# Side-chain replacements in a nanobody designed against the toxin RelE

The target is the addiction module toxin RelE from Mycobacteriaceae.

Target sequence: MADRDAQPWRIELSKEVDQWLDTLPLKAKAQAVRALDLLSERGTELGMPHSRKLADRLWELRFRCERVNQRITSTVEPKRRIITLTTFGKQRNNKRKEVQRARNVLRRHRGDSR

Starting nanobody sequence, numbered sequentially along the chain: EVQLVESGGGLVQPGGSLRLSCAASGRTFSSYNMAWFRQAPGQEREFVAGIWRNGDGTLYADSVRGRFTNSRDNSKNTLYLQMNSLRAEDTAVYYCAASPLLIKTGRGWRVFLDYWGQGTLVTVSS

Computed backbone of the complex, before any changes:
Amino acid sequence: MADRDAQPWRIELSKEVDQWLDTLPLKAKAQAVRALDLLSERGTELGMPHSRKLADRLWELRFRCERVNQRITSTVEPKRRIITLTTFGKQRNNKRKEVQRARNVLRRHRGDSR
Amino acid sequence: EVQLVESGGGLVQPGGSLRLSCAASGRTFSSYNMAWFRQAPGQEREFVAGIWRNGDGTLYADSVRGRFTNSRDNSKNTLYLQMNSLRAEDTAVYYCAASPLLIKTGRGWRVFLDYWGQGTLVTVSS
């Protein structure tokens, strides 16, 4: 809850998302950065078409990366933190597999965080 | 377009102080997060201090916390780094950066789609 408007949401990049950003040419990186900046500003108030709940405690940020419909999955933590987990390009038949992969990453994250 | 110019570097003895300035062009400060990075010879550039464009809090690397103070004067488009209790390991070229995104990663705090100044050399030597 943003009762003062003074603080952005703090996003923490998983290794996967951090490394993926390094692979992007400038134009695609700019699109990804704009999406992450919007998430930092809006946090949990960001809704469709930009963000969607996938499962318990699992969300996806949605954006175009040049010709790719890109997703970054994330979870919300206390103190206005959003922890990214995985990233993938949306394809015709890959959503179920990618959601399950993100769930597995979330489970490992929560185990490490206690 | 963003242009950043650092100044204030120099030679100082251990325990001394310096104040660095970063003059920014135009209305950069209302649109961008600001940060200081430094690079010692043979090392990768490392985060020193940062401030979000709409926040009033400053982030500090653990190595400088309590010794350095980062501040911003939006009316003069100038970012300041007050460096006290300087140590030999603070010797580096200090860079000012402006970025739409300042974000925590496993590799430390990073900036993305960033603008950099030319740097100002700080040498701490007895």
């Amino acid at each position: 809850m943003a009762d003062r408007d003074a603080q952005p949401w703090r996003i923490e990049l998983s290794k996967e998302v951090d490394q993926w950003l390094d692979t992007l040419p400038l134009k695609a990186k700019a699109q990804a950065v704009r999406a992450l900046d919007l998430l930092s500003e809006r946090g949990t108030e960001l809704g469709m078409p930009h963000s969607r709940k996938l499962a318990d405690r699992l969300w996806e940020l949605r954006f175009r990366c040049e010709r790719v419909n890109q997703r970054i999955t994330s979870t919300v933590e206390p103190k206005r933190r959003i922890i990214t987990l995985t990233t993938f390009g949306k394809q015709r038949n890959n959503k179920r597999k990618e959601v399950q992969r993100a769930r597995n990453v979330l489970r490992r994250h929560r185990g490490d965080s206690r | 377009e963003v242009q950043l110019v650092e100044s204030g570097g120099g030679l100082v003895q251990p325990g001394g102080s310096l104040r660095l300035s970063c003059a920014a062009s135009g209305r950069t400060f209302s649109s961008y997060n600001m940060a200081w990075f430094r690079q010692a010879p043979g090392q990768e550039r490392e985060f020193v201090a940062g401030i979000w464009r709409n926040g009033d809090g400053t982030l500090y690397a653990d190595s400088v916390r309590g010794r350095f103070t980062n501040s911003r004067d939006n009316s003069k488009n100038t970012l300041y780094l007050q460096m006290n209790s300087l140590r030999a390991e603070d010797t580096a070229v200090y860079y000012c950066a402006a970025s739409p995104l300042l974000i925590k990663t496993g590799r430390g705090w990073r900036v993305f789609l960033d603008y950099w100044g030319q740097g100002t050399l700080v040498t701490v030597s007895s």

All structures and binding effects described here are computed predictions, not experimental observations.

## Thr105Val

The starting design is the first incumbent, the best design so far. Its Thr105, in CDR3, lies against target Leu13 and Asp18. Replacement with valine is predicted to be harmful, and threonine stays. Val105 keeps both contacts, but binder Arg107 loses its salt bridges to target Asp18 and Asp22, and binder Leu113 leaves target Lys29. Since valine differs only in having a methyl for a hydroxyl, that hydroxyl may help position the loop beside the acidic residues.

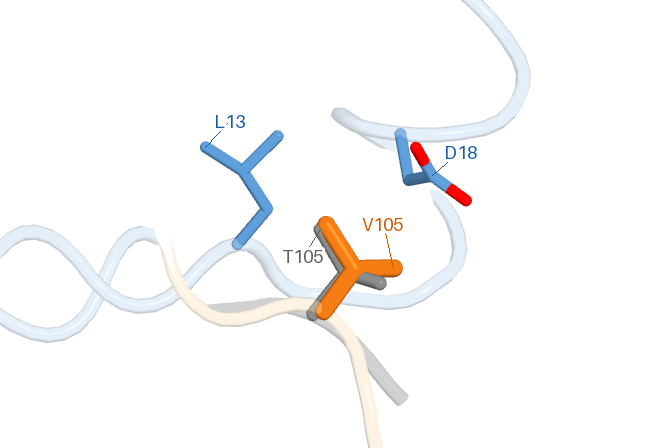
Thr105Val near target Leu13 and Asp18, with the old side chain in gray, the new one in orange and target residues in blue. Here and below, any dashes link polar atoms that lie close in one sampled model; the discussion ignores those that don't recur across predictions.

## Ile103Val

Binder Ile103, in CDR3, rests on the target's Ile11 and Leu13. Shortening it to valine is predicted to be helpful, and this variant becomes the incumbent. Val103 touches the same residues, so the contacts alone do not explain the gain. Possibly the smaller branched side chain fits this hydrophobic patch with less crowding.

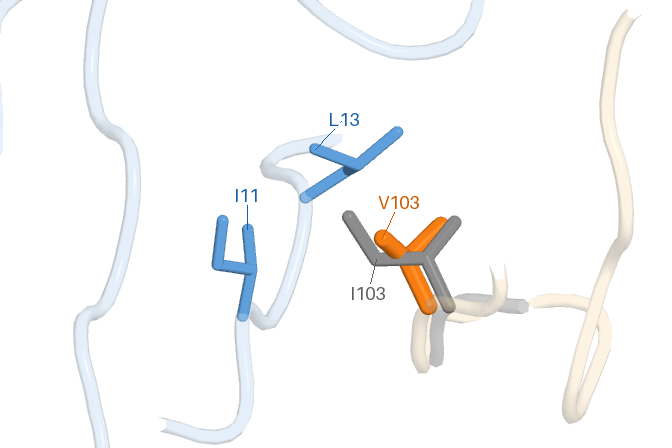
Ile103Val with target Ile11 and Leu13.

## Trp52Tyr

In CDR2, Trp52 lies against target Pro8 and Arg10. A tyrosine here is predicted to be helpful, and it joins Val103 in the incumbent. Both contacts persist. Aromatic rings generally pair well with proline and arginine, and the smaller ring may settle more easily, although the contacts show no clear cause.

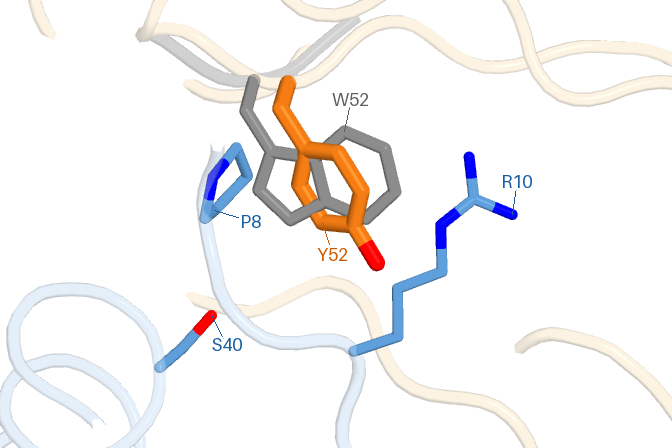
Trp52Tyr with target Pro8, Arg10 and Ser40.

## Asp56Ser and Leu113Phe

Binder Asp56, in CDR2, only grazes target Gln7, while Leu113, in CDR3, sits on Ala30 and Val33 of a target helix. Together the replacements are predicted to be harmful, and neither is kept. Ser56 rests more firmly on Gln7, and Phe113 extends its contacts to target Leu26 and Lys29. Elsewhere, binder Leu101 reaches target Asp37 and binder Phe112 loses target Leu13. The larger ring might displace CDR3, but its effect cannot be separated from that of the serine.

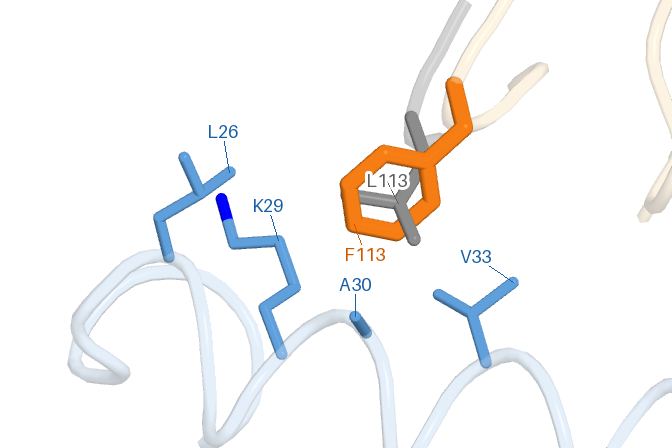
Leu113Phe with target Leu26, Lys29, Ala30 and Val33.

## Arg53Ser and Phe112Pro

Arg53 of CDR2 forms a salt bridge with target Asp37, and Phe112 of CDR3 covers target Leu13, Leu21 and Val33. This variant is predicted to be very harmful, so the incumbent stands. Ser53 has no stable partner, and Pro112 retains only Leu21. Loss of the charge pair, loss of hydrophobic cover and the backbone constraint of proline could each contribute.

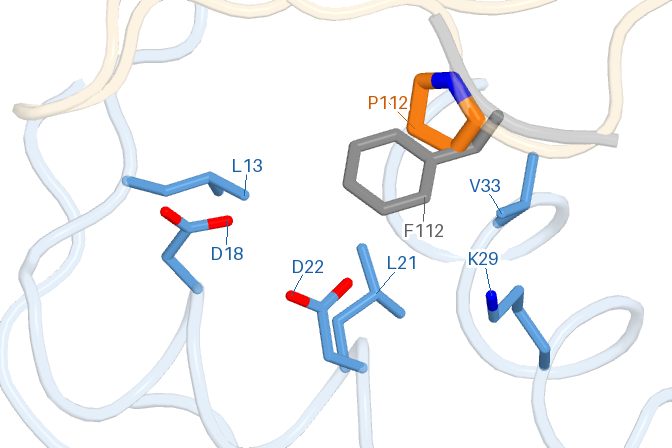
Phe112Pro with target Leu13, Asp18, Leu21, Asp22, Lys29 and Val33.

## Thr105Trp and Phe112Ile

Here the binder's Thr105, beside target Leu13 and Asp18, changes along with Phe112, which spans target Leu13, Leu21 and Val33. The combination is predicted to be strongly harmful and is discarded. Trp105 adds a contact with target Lys15, whereas Ile112 gives up both leucines and lies on target Lys29 and Val33. Isoleucine may be too short to fill the ring's place, though the bulky tryptophan could also be responsible.

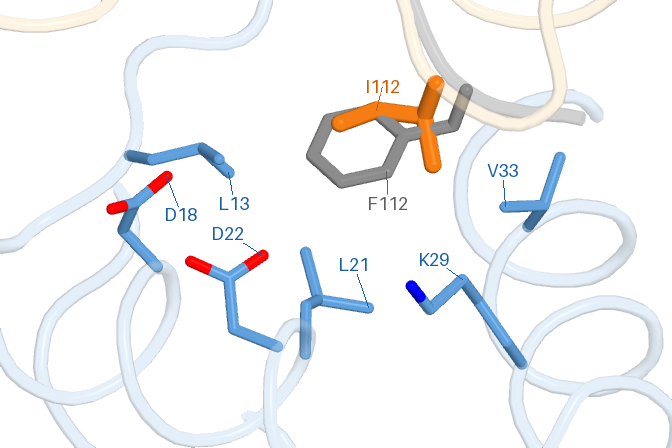
Phe112Ile with target Leu13, Asp18, Leu21, Asp22, Lys29 and Val33.

## Arg53Tyr and Thr105Tyr

Tyrosines replace binder Arg53, the partner of target Asp37, and binder Thr105, which touches target Leu13 and Asp18. The result is predicted to be harmful, and both original residues remain. Tyr53 trades the salt bridge for contact with target Pro8, while Tyr105 adds target Ser14 and Lys15. The wider contact apparently fails to make up for a lost charge pair, a disturbed loop or both.

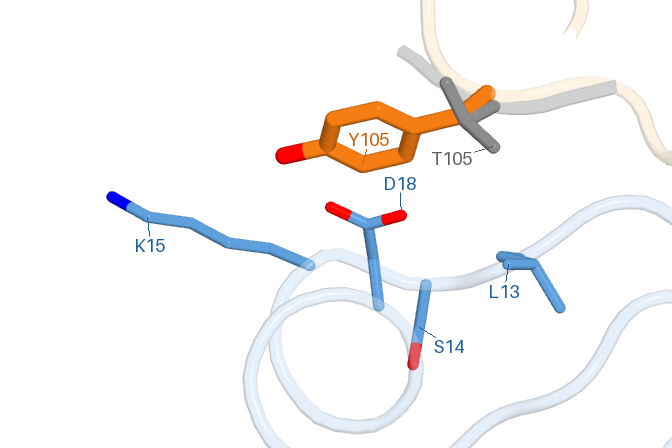
Thr105Tyr with target Leu13, Ser14, Lys15 and Asp18.

## Leu101Trp and Lys104Trp

In CDR3, Leu101 nestles against target Val33 and Leu36. Binder Lys104 lies on target Glu12 and makes backbone-to-backbone hydrogen bonds with Ile11 and Leu13. Tryptophan at both positions is predicted to be severely harmful, and the incumbent is retained. The variant cannot be placed reliably on the target, so its contacts are unknown. One or both large rings may prevent the close approach that backbone pairing requires.

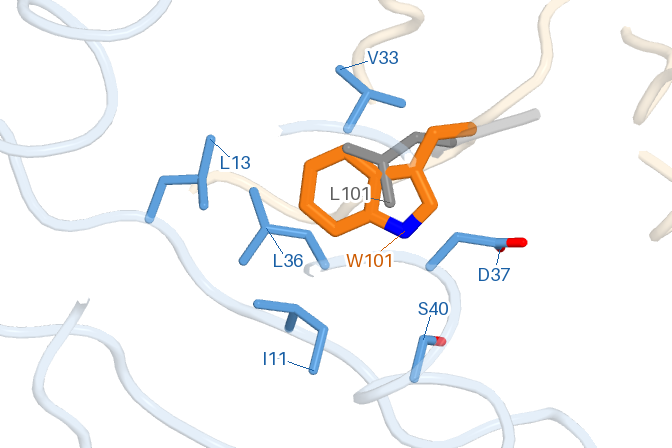
Leu101Trp with target Ile11, Leu13, Val33, Leu36, Asp37 and Ser40.

## Pro100Ser

Pro100 of CDR3 leans on target Val33. Serine in its place is predicted to be harmless, but brings no advantage and is not adopted. Ser100 only brushes target Val33 and Asp37, while binder Leu101 gains contact with Asp37. The loop therefore seems not to depend on the rigidity of this proline.

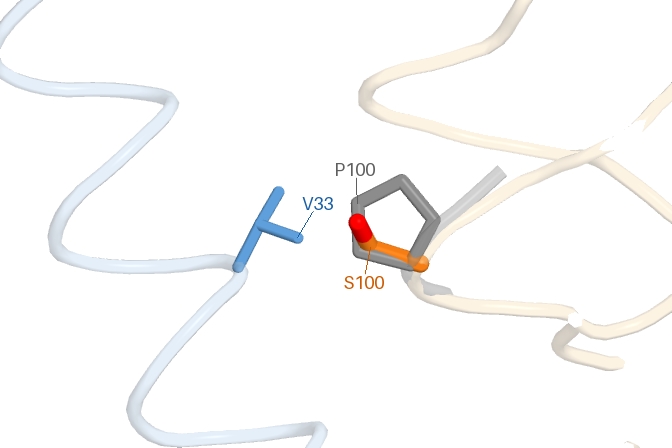
Pro100Ser with target Val33.

## Lys104Glu

This replacement reverses the charge of binder Lys104, which lies on target Glu12 and pairs with the backbone of Ile11 and Leu13. The reversal is predicted to be harmless, leaving the incumbent in place. Glu104 preserves the backbone hydrogen bonds and forms a salt bridge with target Arg10, but also sits close to the like-charged Glu12. Attraction and repulsion may roughly cancel, and the backbone pairing is available with either charge.

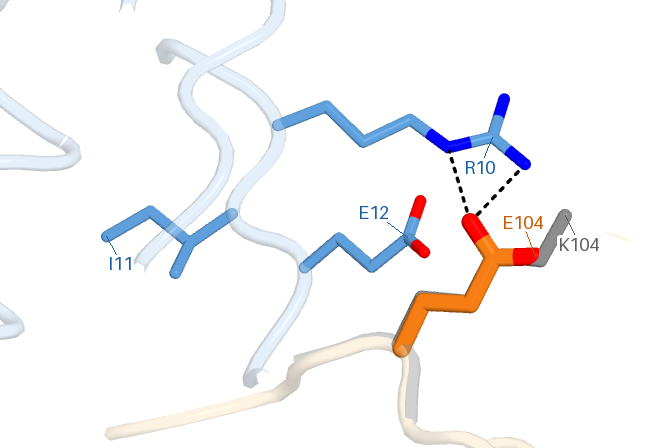
Lys104Glu with target Arg10, Ile11 and Glu12.

## Leu59His

Leu59, in CDR2, has no lasting contact with the target. Histidine is predicted to be harmless here and is not carried forward. His59 skims target Arg10, and binder Asn54 gains a hydrogen bond to the backbone of target Ala6. Such peripheral contacts, probably exposed to water, appear to add little.

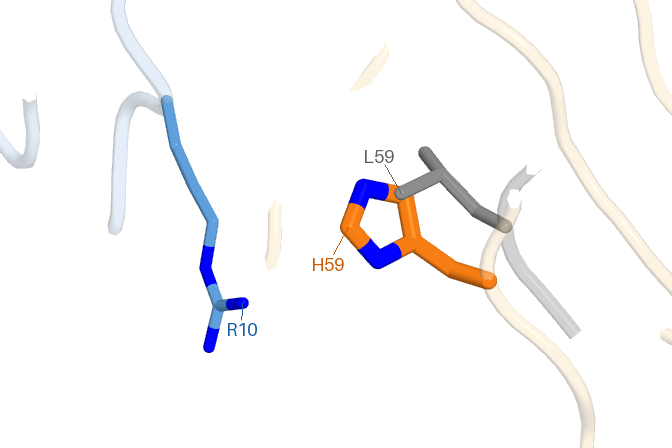
Leu59His with target Arg10.

## Tyr52Ser and Arg110Val

Binder Tyr52 rests on target Pro8 and Arg10, and Arg110, in CDR3, forms salt bridges with target Asp18 and Asp22. Replacing both is predicted to be highly harmful, and the variant is dropped. No dependable bound arrangement emerges. Removing an aromatic contact and a charged anchor together may leave too little to orient the nanobody, though their separate shares are unknown.

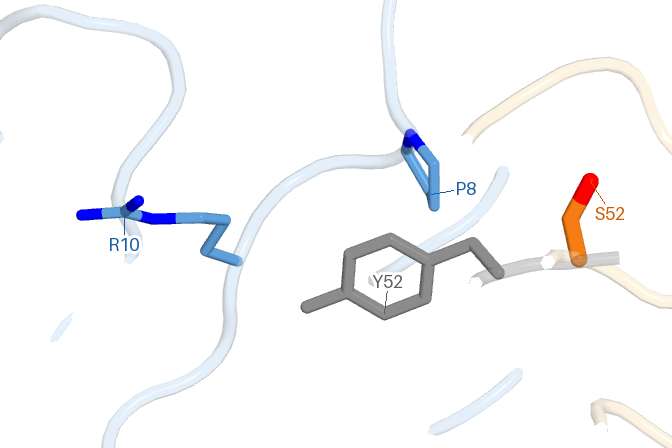
Tyr52Ser with target Pro8 and Arg10.

## Leu101Ile

The binder's Leu101, against target Val33 and Leu36, is exchanged for its isomer. The exchange is predicted to be harmless, and the incumbent keeps leucine. Ile101 meets the same residues, suggesting that this patch accepts either branching pattern in an aliphatic side chain of this size.

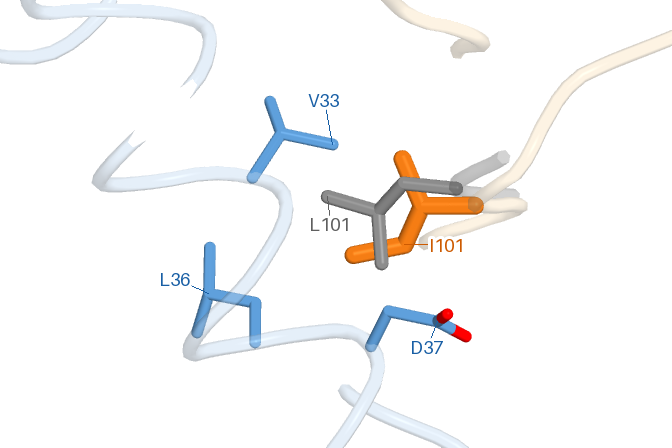
Leu101Ile with target Val33, Leu36 and Asp37.

## Asn54Met

Asn54, in CDR2, makes only glancing contact with target Ala6, Pro8 and Glu41. Methionine is predicted to be harmless, without displacing the incumbent. Met54 lies along target Arg4, Pro8 and Glu41. This largely polar edge may offer little reward for a flexible hydrophobic side chain.

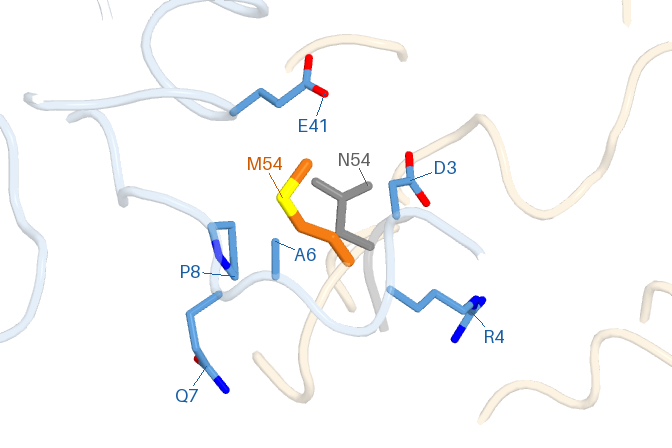
Asn54Met with target Asp3, Arg4, Ala6, Gln7, Pro8 and Glu41.

## Ser99Ala and Pro100Gln

Of these CDR3 neighbors, Ser99 has no stable target contact and Pro100 touches target Val33. The double replacement is predicted to be helpful, and both changes enter the incumbent. Ala99 remains out of contact and Gln100 still meets Val33, while binder Leu101 gains target Asp37 and binder Phe112 loses target Leu13. The same shifts accompany Asp56Ser with Leu113Phe, which fares worse, so they do not explain the gain. A subtle adjustment of the loop is plausible, but neither replacement can be credited alone.

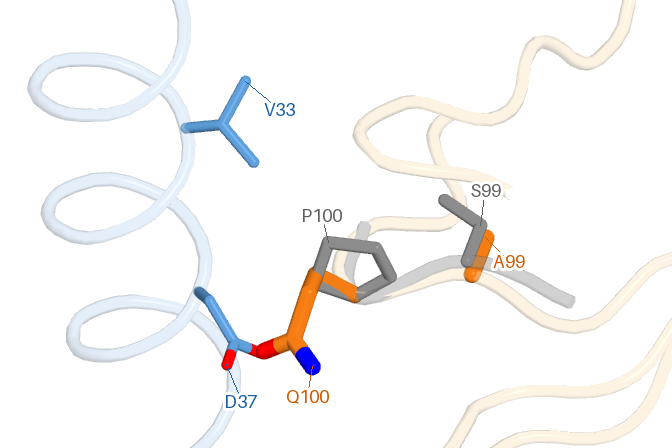
Ser99Ala and Pro100Gln with target Val33 and Asp37.

## Gly57Asp

Gly57 sits in CDR2 without a steady partner on the target. Introducing aspartate is predicted to be harmless, and glycine is retained. Asp57 also finds no partner, so its charge is probably left to the solvent.

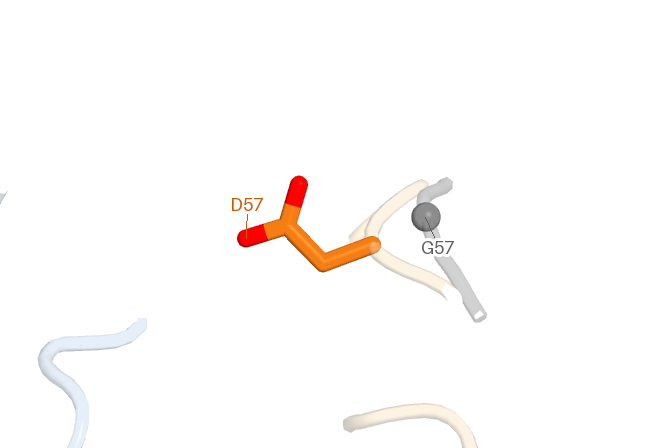
Gly57Asp, with no target residue near enough to be drawn.

## Ser31Asp

In CDR1, Ser31 does not engage the target in any lasting way. The aspartate variant is predicted to be harmless and is not taken up. Asp31 likewise makes no stable contact, presumably because the position lies outside the binding surface.

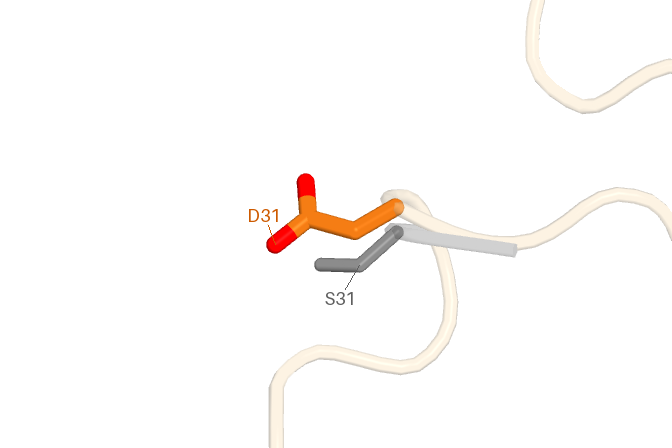
Ser31Asp, with no target residue within drawing range.

## Arg107Tyr and Arg110Tyr

Both of these CDR3 arginines form salt bridges with target Asp18 and Asp22. Changing them to tyrosine is predicted to be very harmful, and the arginines stay. Neither tyrosine holds a contact with the target. The acidic helix surface most likely needs positive charge, which a neutral ring cannot supply, although this variant does not show whether one arginine would suffice.

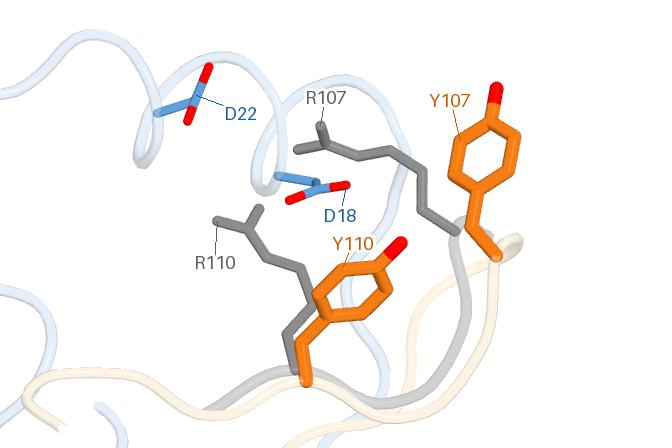
Arg107Tyr and Arg110Tyr with target Asp18 and Asp22.

## The final design and what the target favors

The best design overall carries Trp52Tyr, Ser99Ala, Pro100Gln and Ile103Val. It is predicted to be far better than the start, and its interface is modelled with confidence.

Final nanobody sequence: EVQLVESGGGLVQPGGSLRLSCAASGRTFSSYNMAWFRQAPGQEREFVAGIYRNGDGTLYADSVRGRFTNSRDNSKNTLYLQMNSLRAEDTAVYYCAAAQLLVKTGRGWRVFLDYWGQGTLVTVSS

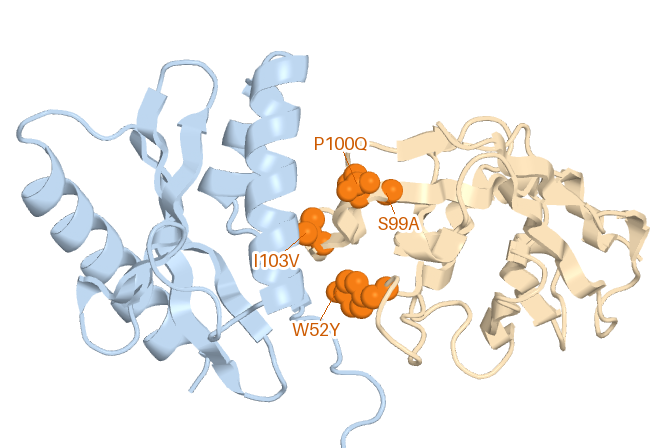
The whole final complex, with the target in pale blue, the binder in pale orange and side chains that differ from the start as orange spheres.

The predictions favor an interface carried mainly by CDR3, with closely fitted hydrophobic side chains. Binder Val103 suits target Ile11 and Leu13, leucine or isoleucine at 101 suits target Val33 and Leu36, and binder Phe112 and Leu113 cover target Leu21, Ala30 and Val33. Ala99 with Gln100 is the preferred pair leading into this segment. Binder position 104 pairs with the backbone of the target strand and accepts lysine or glutamate, while 105 favors the small, polar threonine.

Around this core, the predictions favor positive charge facing the target's acidic residues: binder Arg107 and Arg110 at Asp18 and Asp22, and binder Arg53 at Asp37. Aromatic residues complete the interface, with binder Tyr52 on target Pro8 and binder Trp109 on target Arg10.

The changes to avoid, on these predictions, are removing those arginines, replacing Thr105 or Phe112, and adding bulky rings at binder positions 101, 104 or 113, although most of this evidence comes from paired replacements. The replacements tried at binder positions 31, 54, 57 and 59 make little difference, and a wider contact surface does not by itself improve predicted binding.